# Substitutions in a minibinder against a STAS/SEC14 domain protein

The target is a STAS/SEC14 domain-containing protein from Polyangiaceae, and the sequence used here may be a single domain of it.

Target sequence: MREGEVFRSDHFIATREAGGRLFRLKRTTMPLDDRGIADAVAFFERFVATSLRSHYVILLDSRDAPMTGDPDMERRVKAAGVTMLTGFARSAILVRTALGKLQATRLTRESRRVPVFGDEAAALEYLLDGISLE

Starting minibinder, 91 residues: SKEEQKEYNKELKYDVYKYVAKEFKKIKKAKSEKEKAKIFDSLAEVADDVLAIAKDEELKIFMELVKKNKGNEKFADEQIEILEKYLKENS

Structure prediction before any mutation:
């Protein structure tokens, strides 16, 4: 599949980058809610059914996402994250702020394969290491 | 639930205090005024982010103090010991 936007909702935009080998899931400034989580799950279920996840890497770009103080929402986001990231060759989370990093680290505490970055170049270097961009 | 919220508030406070103590220690070790200023600016931004979601009053009061004391190295240095004591007692 070629580069470009493949999905858009009020909560996030999904794009294919790096010669089609990378999925970027970019959060908007819209606060996440049940609808946003359902839309993300539905998008990833569609792509699991139609593509080889292990051929791709995924970047969760959360730099614009607002934070929440709601433990119920945090738990739901953690569960959705497991569903979204399963099967990708590599996954990374990109955050803008130290508070974002604290929250992302909490959400991925039980996963050693989802590093959190504050620098986009570092995240892309990790994700694309050894990948041929033909 | 109220119990989940209380535990979340306590965890957030601990994590924020730990982060602030770490950053204040970096200010103490910083080699240039530009580096110090960047750390203080970043802490003020984190304080605003925390204030937007924090429910613990002690945490909110501290975040306001961090903002008020941007650039204040004496404040930062004095807070290291206080924060470390809290972290030890609540680890």
């Amino acid at each position: 599949m070629r580069e470009g936007e493949v999905f858009r909702s009020d909560h996030f935009i999904a794009t294919r980058e790096a010669g089609g080998r990378l999925f970027r899931l970019k959060r908007t400034t819209m606060p996440l809610d049940d609808r946003g989580i359902a839309d993300a799950v539905a998008f990833f279920e569609r792509f699991v059914a139609t593509s080889l996840r292990s051929h791709y890497v995924i970047l969760l770009d959360s730099r614009d996402a607002p934070m929440t103080g709601d433990p119920d929402m945090e738990r739901r986001v953690k569960a959705a994250g497991v569903t979204m990231l399963t099967g990708f060759a590599r996954s990374a989370i990109l955050v803008r702020t130290a508070l974002g990093k604290l929250q992302a680290t909490r959400l991925t505490r039980e996963s050693r394969r989802v590093p959190v970055f504050g620098d986009e170049a570092a995240a892309l270097e990790y994700l694309l290491d050894g990948i041929s961009l033909e | 639930s109220k119990e989940e919220q209380k535990e979340y508030n306590k965890e957030l406070k601990y994590d924020v205090y730990k982060y602030v103590a770490k950053e204040f220690k970096k200010i103490k070790k910083a080699k240039s005024e530009k580096e110090k200023a960047k750390i203080f600016d970043s802490l003020a931004e984190v304080a605003d982010d925390v204030l937007a979601i924090a429910k613990d009053e002690e945490l909110k009061i501290f975040m306001e103090l961090v903002k008020k004391n941007k650039g204040n190295e004496k404040f930062a240095d004095e807070q290291i010991e206080i924060l470390e004591k809290y972290l030890k007692e609540n680890s």

The site spans two stretches of the target, M67 to R75 and T97 to R109, each running from a loop into a helix. The starting design cannot be placed on the target with confidence.

All structures and binding outcomes here come from computation, and none is measured. Each step makes one or more substitutions in the working design, meaning the best binder so far, and is compared with it.

## 1. E4->M, D15->E and D49->A

Looking at E4->M and D15->E in binder helix 1, with D49->A in helix 2, the predicted binding verdict is unfavorable. Neither this variant nor its parent has a reliable placement, so contacts cannot explain the difference. The starting sequence remains the working design.

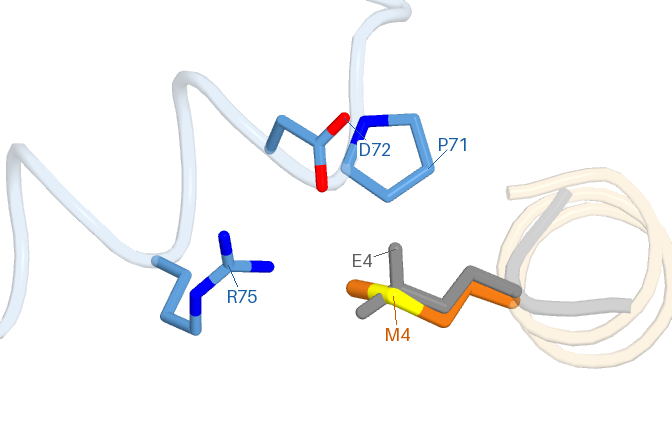
E4->M is shown with the old side chain in gray, the new one in orange, and target P71, D72 and R75 in blue. Dashes in these pictures mark polar contacts in a single prediction; a bond that most other predictions lack is treated as absent in the text.

## 2. D49->N

Here D49->N, in helix 2, raises predicted binding. The binder now takes a defined position, with N49 just grazing target M67 and R96. Asparagine keeps roughly the shape of aspartate without its charge, which may make it easier to bury, though such light contacts do not establish the cause. N49 is carried forward.

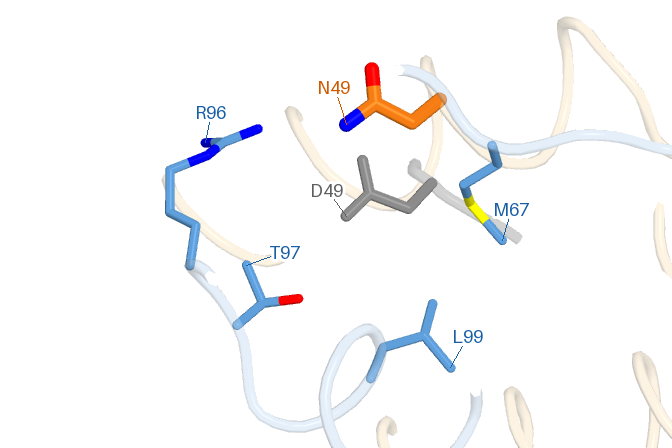
D49->N is shown with target M67, R96, T97 and L99.

## 3. Y8->V, D15->E and V46->H

This step evaluates Y8->V and D15->E in helix 1, with V46->H in helix 2. The variant is predicted to bind far more weakly than the working design, and its placement becomes uncertain.

In the working design, binder Y8 hydrogen-bonds to the backbone of target T68 and lies against G69, P71 and E74. Binder D15 forms a salt bridge with target R106, while binder V46 brushes target T97 and L99. Valine cannot replace tyrosine's ring or hydroxyl, but any of the substitutions could contribute. None is kept.

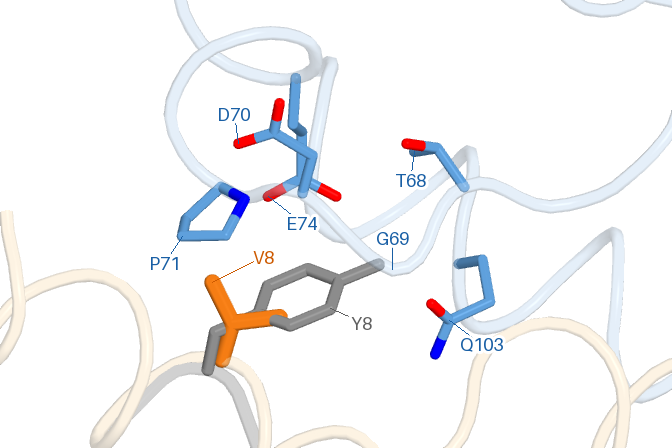
Y8->V is overlaid on the earlier design's pose, with target T68, G69, P71 and E74.

## 4. D15->H, E45->R and I53->K

With D15->H in helix 1 and E45->R and I53->K in helix 2 computed against the working design, the outcome is strongly negative for binding. No dependable pose remains.

Binder D15 and E45 give up the negative charges that pair with target R106 and R96, respectively. Lysine brings a charge to where binder I53 rests against target M67, T68 and G69. Each change is plausibly costly, but their effects cannot be separated. All are discarded.

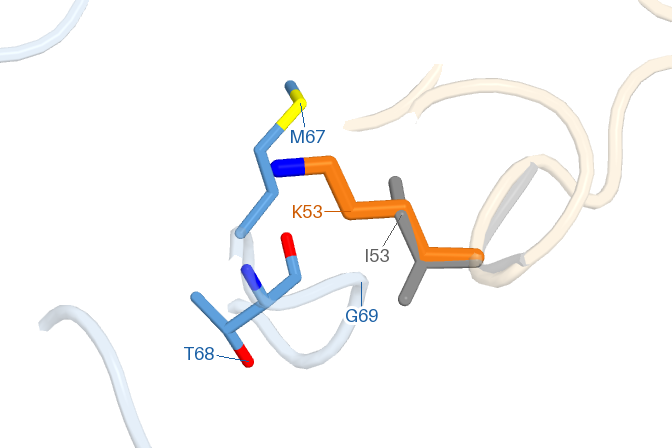
I53->K is overlaid on the earlier design's pose, with target M67, T68 and G69.

## 5. E4->M, Y8->A and D15->L

Owing to E4->M, Y8->A and D15->L, all in helix 1, the modelled complex weakens greatly. The binder again loses its defined position.

In the working design, binder E4 sits against target P71 and pairs with R75. The variant removes that acid, the ring of binder Y8 and the acid facing target R106. The combined loss probably leaves helix 1 with little to hold it, and the working design stands.

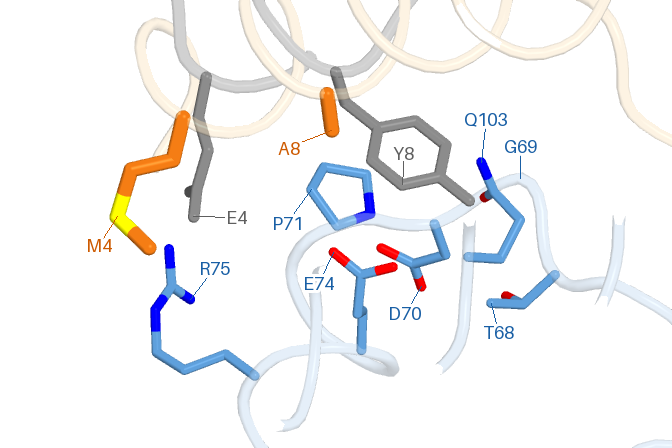
Y8->A and E4->M are overlaid on the earlier design's pose, with target T68, P71, E74 and R75.

## 6. L12->F

With L12->F in helix 1, the predicted complex seems more loosely bound. Binder L12 only skims target M67 and Q103, yet the phenylalanine variant cannot be placed reliably. The larger ring may fit poorly in this particular pose. Leucine stays.

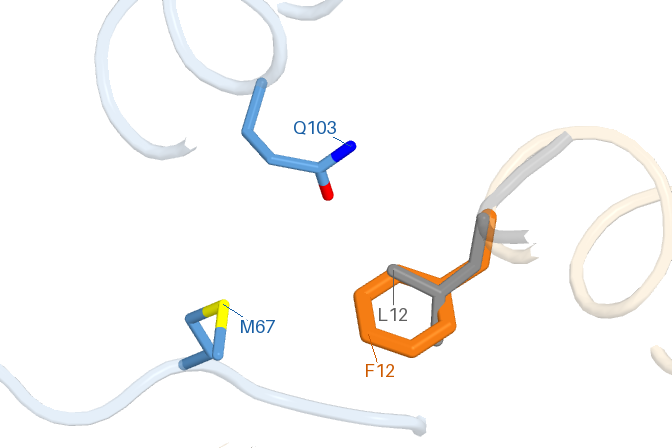
L12->F is shown with target M67 and Q103.

## 7. V46->F

Looking at V46->F in helix 2, the predicted binding verdict is strongly favorable. Valine hardly reaches target T97 and L99, whereas phenylalanine settles onto A98, L99 and L102. The ring probably covers a hydrophobic patch that valine is too short to use.

The pose also shifts. Binder Y8 gains a hydrogen bond to target Q103, binder Y19 moves from target L99 to L102, and binder N49 comes against target L99. Binder V16 leaves that leucine, and binder E45 loses its salt bridge to target R96. F46 joins the working design.

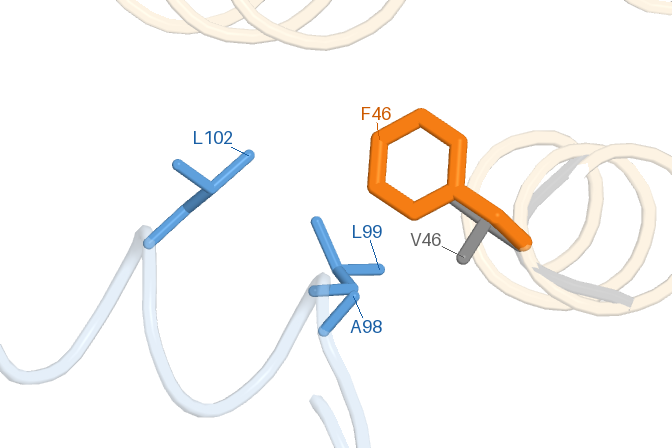
V46->F is shown with target A98, L99 and L102, the old binder being overlaid on the new pose.

## 8. Q5->F

Here Q5->F, in helix 1, lowers predicted binding. Both side chains lie against target P71, so the ring finds no new partner. The contacts do not explain the decline, and glutamine is retained.

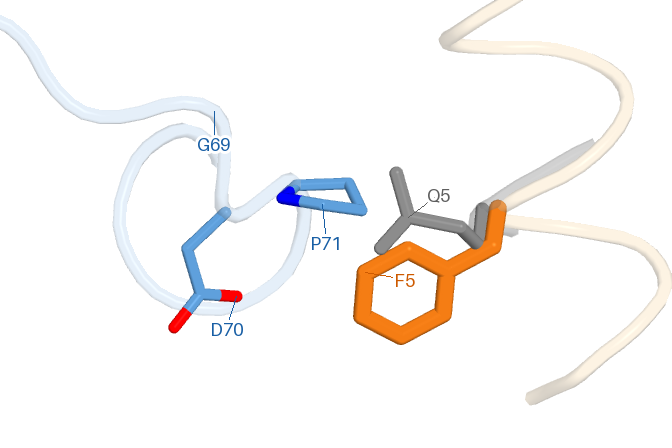
Q5->F is shown with target G69, D70 and P71.

## 9. Y8->N

This step evaluates Y8->N in helix 1. The variant is expected to bind far more weakly than the working design.

Tyrosine spans target G69, P71, E74 and R106, and hydrogen-bonds to Q103 and the T68 backbone. Asparagine keeps only the contact with P71. It is capable of hydrogen bonding but apparently lacks the reach and broad face needed to bridge both stretches of the site. Binder Y8 stays.

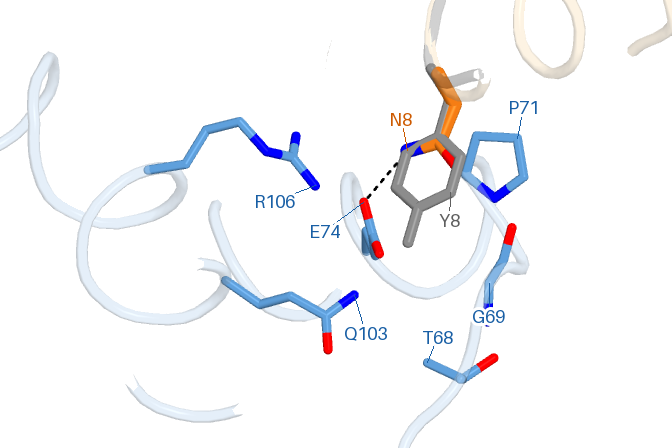
Y8->N is shown with target T68, G69, P71, E74, Q103 and R106.

## 10. E4->S, Q5->F and K55->R

With E4->S and Q5->F in helix 1 and K55->R in a loop computed against the working design, the outcome is negative for binding.

Binder S4 still meets target P71, but loses glutamate's salt bridge to R75 along with its like-charge approach to D72. Binder F5 touches target D70 as well as P71. Binder R55 has no persistent contact, where lysine grazes target G69. Q5->F is unfavorable alone and may account for some of the loss. The set is dropped.

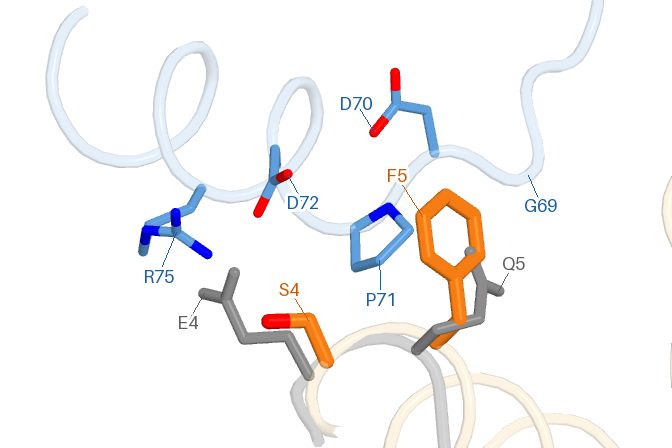
E4->S and Q5->F are shown with target D70, P71, D72 and R75.

## 11. D15->E

Owing to D15->E in helix 1, the modelled complex weakens. Aspartate's salt bridge to target R106 gives way to a glutamate contact with L102, and binder Y8 loses its hydrogen bond to the target T68 backbone. The charge is unchanged, so the extra methylene probably puts the carboxylate out of position. Aspartate is retained.

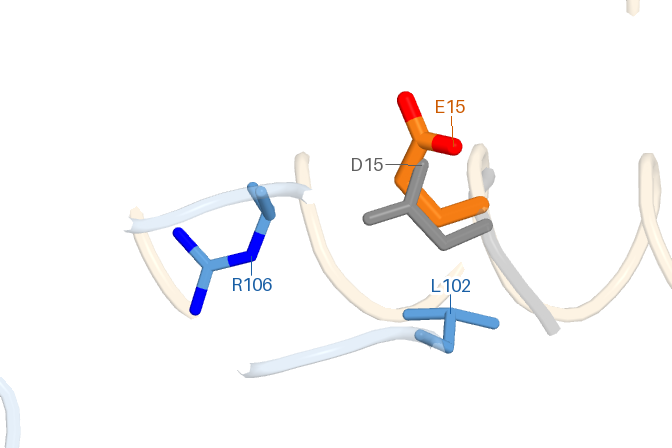
D15->E is shown with target L102 and R106.

## 12. L12->F

With L12->F in helix 1, now made alongside binder F46, the predicted complex seems about as tightly bound as the working design.

Leucine only brushes target L99, while phenylalanine rests on L99 and L102. Binder D15 gains contact with target L102 and a salt bridge to R109. However, binder Y8 loses its bond to the target T68 backbone, and binder Y19 leaves target L102. These changes may cancel out. The contrast with step 6 suggests that a substitution's effect depends on the surrounding pose. The working design keeps L12.

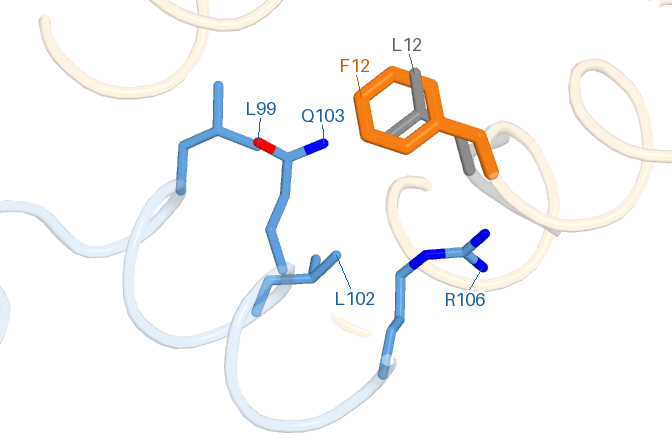
L12->F is shown with target L99, L102, Q103 and R106.

## 13. Y19->Q

Looking at Y19->Q in helix 1, the predicted binding verdict is strongly unfavorable. Tyrosine covers target A98 and L102, whereas glutamine scarcely reaches L102. Binder Y8 also loses its bond to the target T68 backbone. A flexible amide may be a poor replacement for a ring beside this hydrophobic patch. The substitution is not kept.

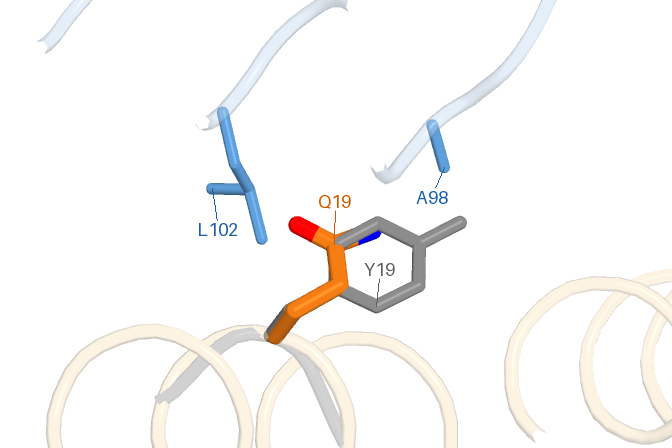
Y19->Q is shown with target A98 and L102.

## 14. E11->D, F46->L and I53->V

Here E11->D in helix 1, with F46->L and I53->V in helix 2, sharply lowers predicted binding.

Each side chain becomes smaller. Binder D11 touches target R106 without glutamate's salt bridge. Binder L46 keeps target A98 and L99 but misses L102, and binder V53 keeps target M67 but misses T68 and L99. Reach seems to matter even when the chemical class is similar, although no single loss is isolated. All are discarded.

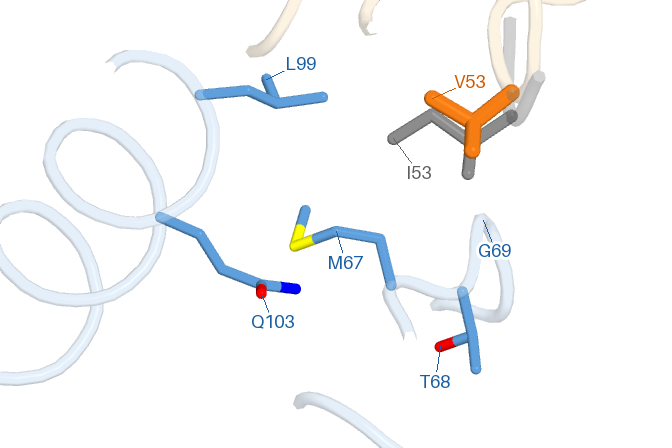
I53->V is shown with target M67, T68, G69 and L99.

## 15. E4->I

This step evaluates E4->I in helix 1. The variant is predicted to bind about as strongly as the working design. Isoleucine preserves the contact with target P71, while glutamate's salt bridge to R75 and its close approach to the like-charged D72 both disappear. Losing an attraction and a repulsion together may leave little net change. Binder E4 stays.

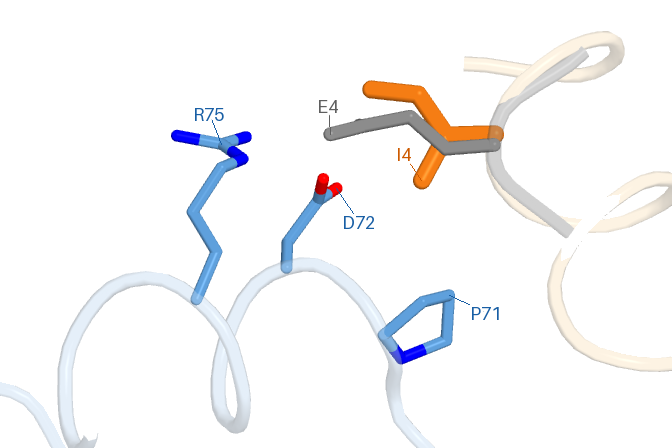
E4->I is shown with target P71, D72 and R75.

## 16. E11->S, Y19->H and A52->K

With E11->S and Y19->H in helix 1 and A52->K in helix 2 computed against the working design, the outcome is positive for binding.

At binder position 11, the salt bridge to target R106 is replaced by hydrogen bonding to that arginine, including a backbone interaction. Binder H19 touches target A98 and L102 more lightly than tyrosine does, and binder position 52 has no lasting contact before or after. Elsewhere, binder D15 gains contact with target L102 and a salt bridge to R109, while binder Y8 loses its hydrogen bonds to target T68 and Q103.

Better engagement of the arginines may outweigh those losses, but no substitution can be credited alone. S11, H19 and K52 are carried forward together.

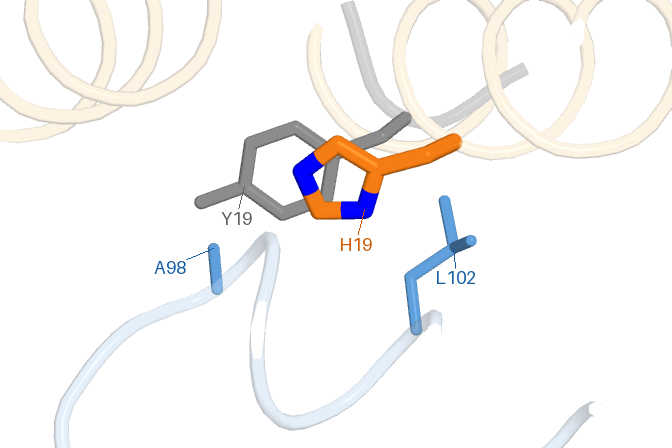
Y19->H is shown with target A98 and L102.

## 17. L12->V

Owing to L12->V in helix 1, the modelled complex weakens. Leucine lightly touches target L102 and R106, while valine grazes only R106, and binder I53 loses contact with target G69. Valine is shorter and less favorable in helices, so it may disturb how the binder sits, though these faint contacts explain little. Leucine is retained.

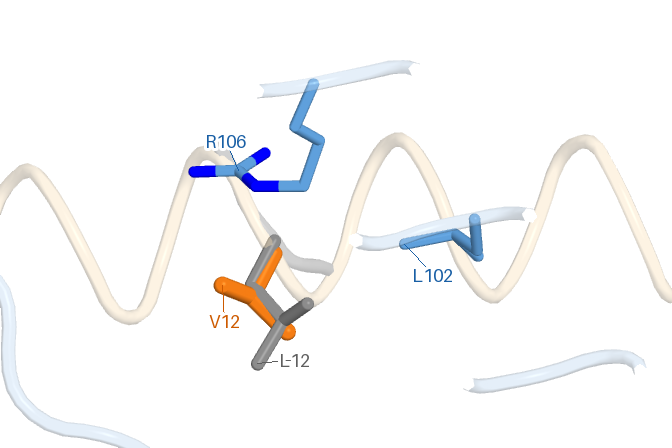
L12->V is shown with target L102 and R106.

## The final design and what the target favors

The best design overall comes from step 16 and carries E11->S, Y19->H, V46->F, D49->N and A52->K. It is predicted to bind far better than the starting design, and its interface is modelled with confidence.

Final sequence: SKEEQKEYNKSLKYDVYKHVAKEFKKIKKAKSEKEKAKIFDSLAEFADNVLKIAKDEELKIFMELVKKNKGNEKFADEQIEILEKYLKENS

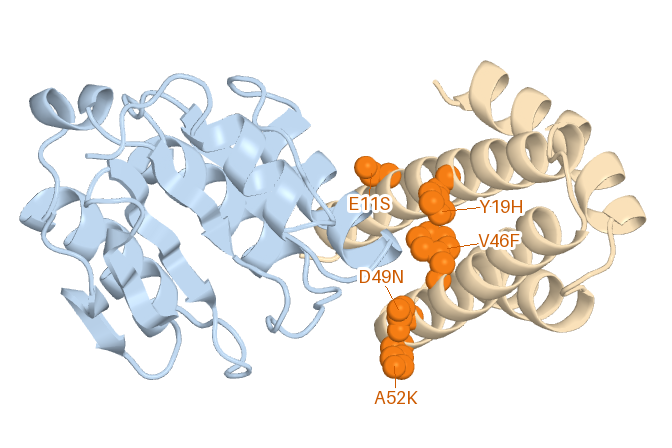
The whole final complex is shown with the target in pale blue, the binder in pale orange, and side chains that differ from the start as orange spheres.

On binder helix 2, the predictions favor a large aromatic side chain at position 46, covering target A98, L99 and L102. Binder N49, V50 and I53 also gather around target L99, with the isoleucine extending to the target's M67 to G69 loop. Neutral asparagine is preferred to aspartate at binder position 49.

On helix 1, they favor tyrosine at position 8 against target G69, P71 and E74. Its ring probably matters most, since the final design lacks its hydrogen bonds. Target R106 and R109 suit a short acid at binder position 15, with binder S11 also bonding to R106, although serine is tested only in combination. Beside target P71, binder position 4 accepts glutamate or isoleucine, and position 5 prefers glutamine to phenylalanine. Binder position 19 may need a ring, either tyrosine or, as part of the step 16 set, histidine.

The predictions argue against shrinking binder Y8, lengthening D15, or placing valine at position 12 or glutamine at 19. They also disfavor the combined shortening of positions 11, 46 and 53, which suggests that this site needs side chains of suitable length as well as suitable chemistry.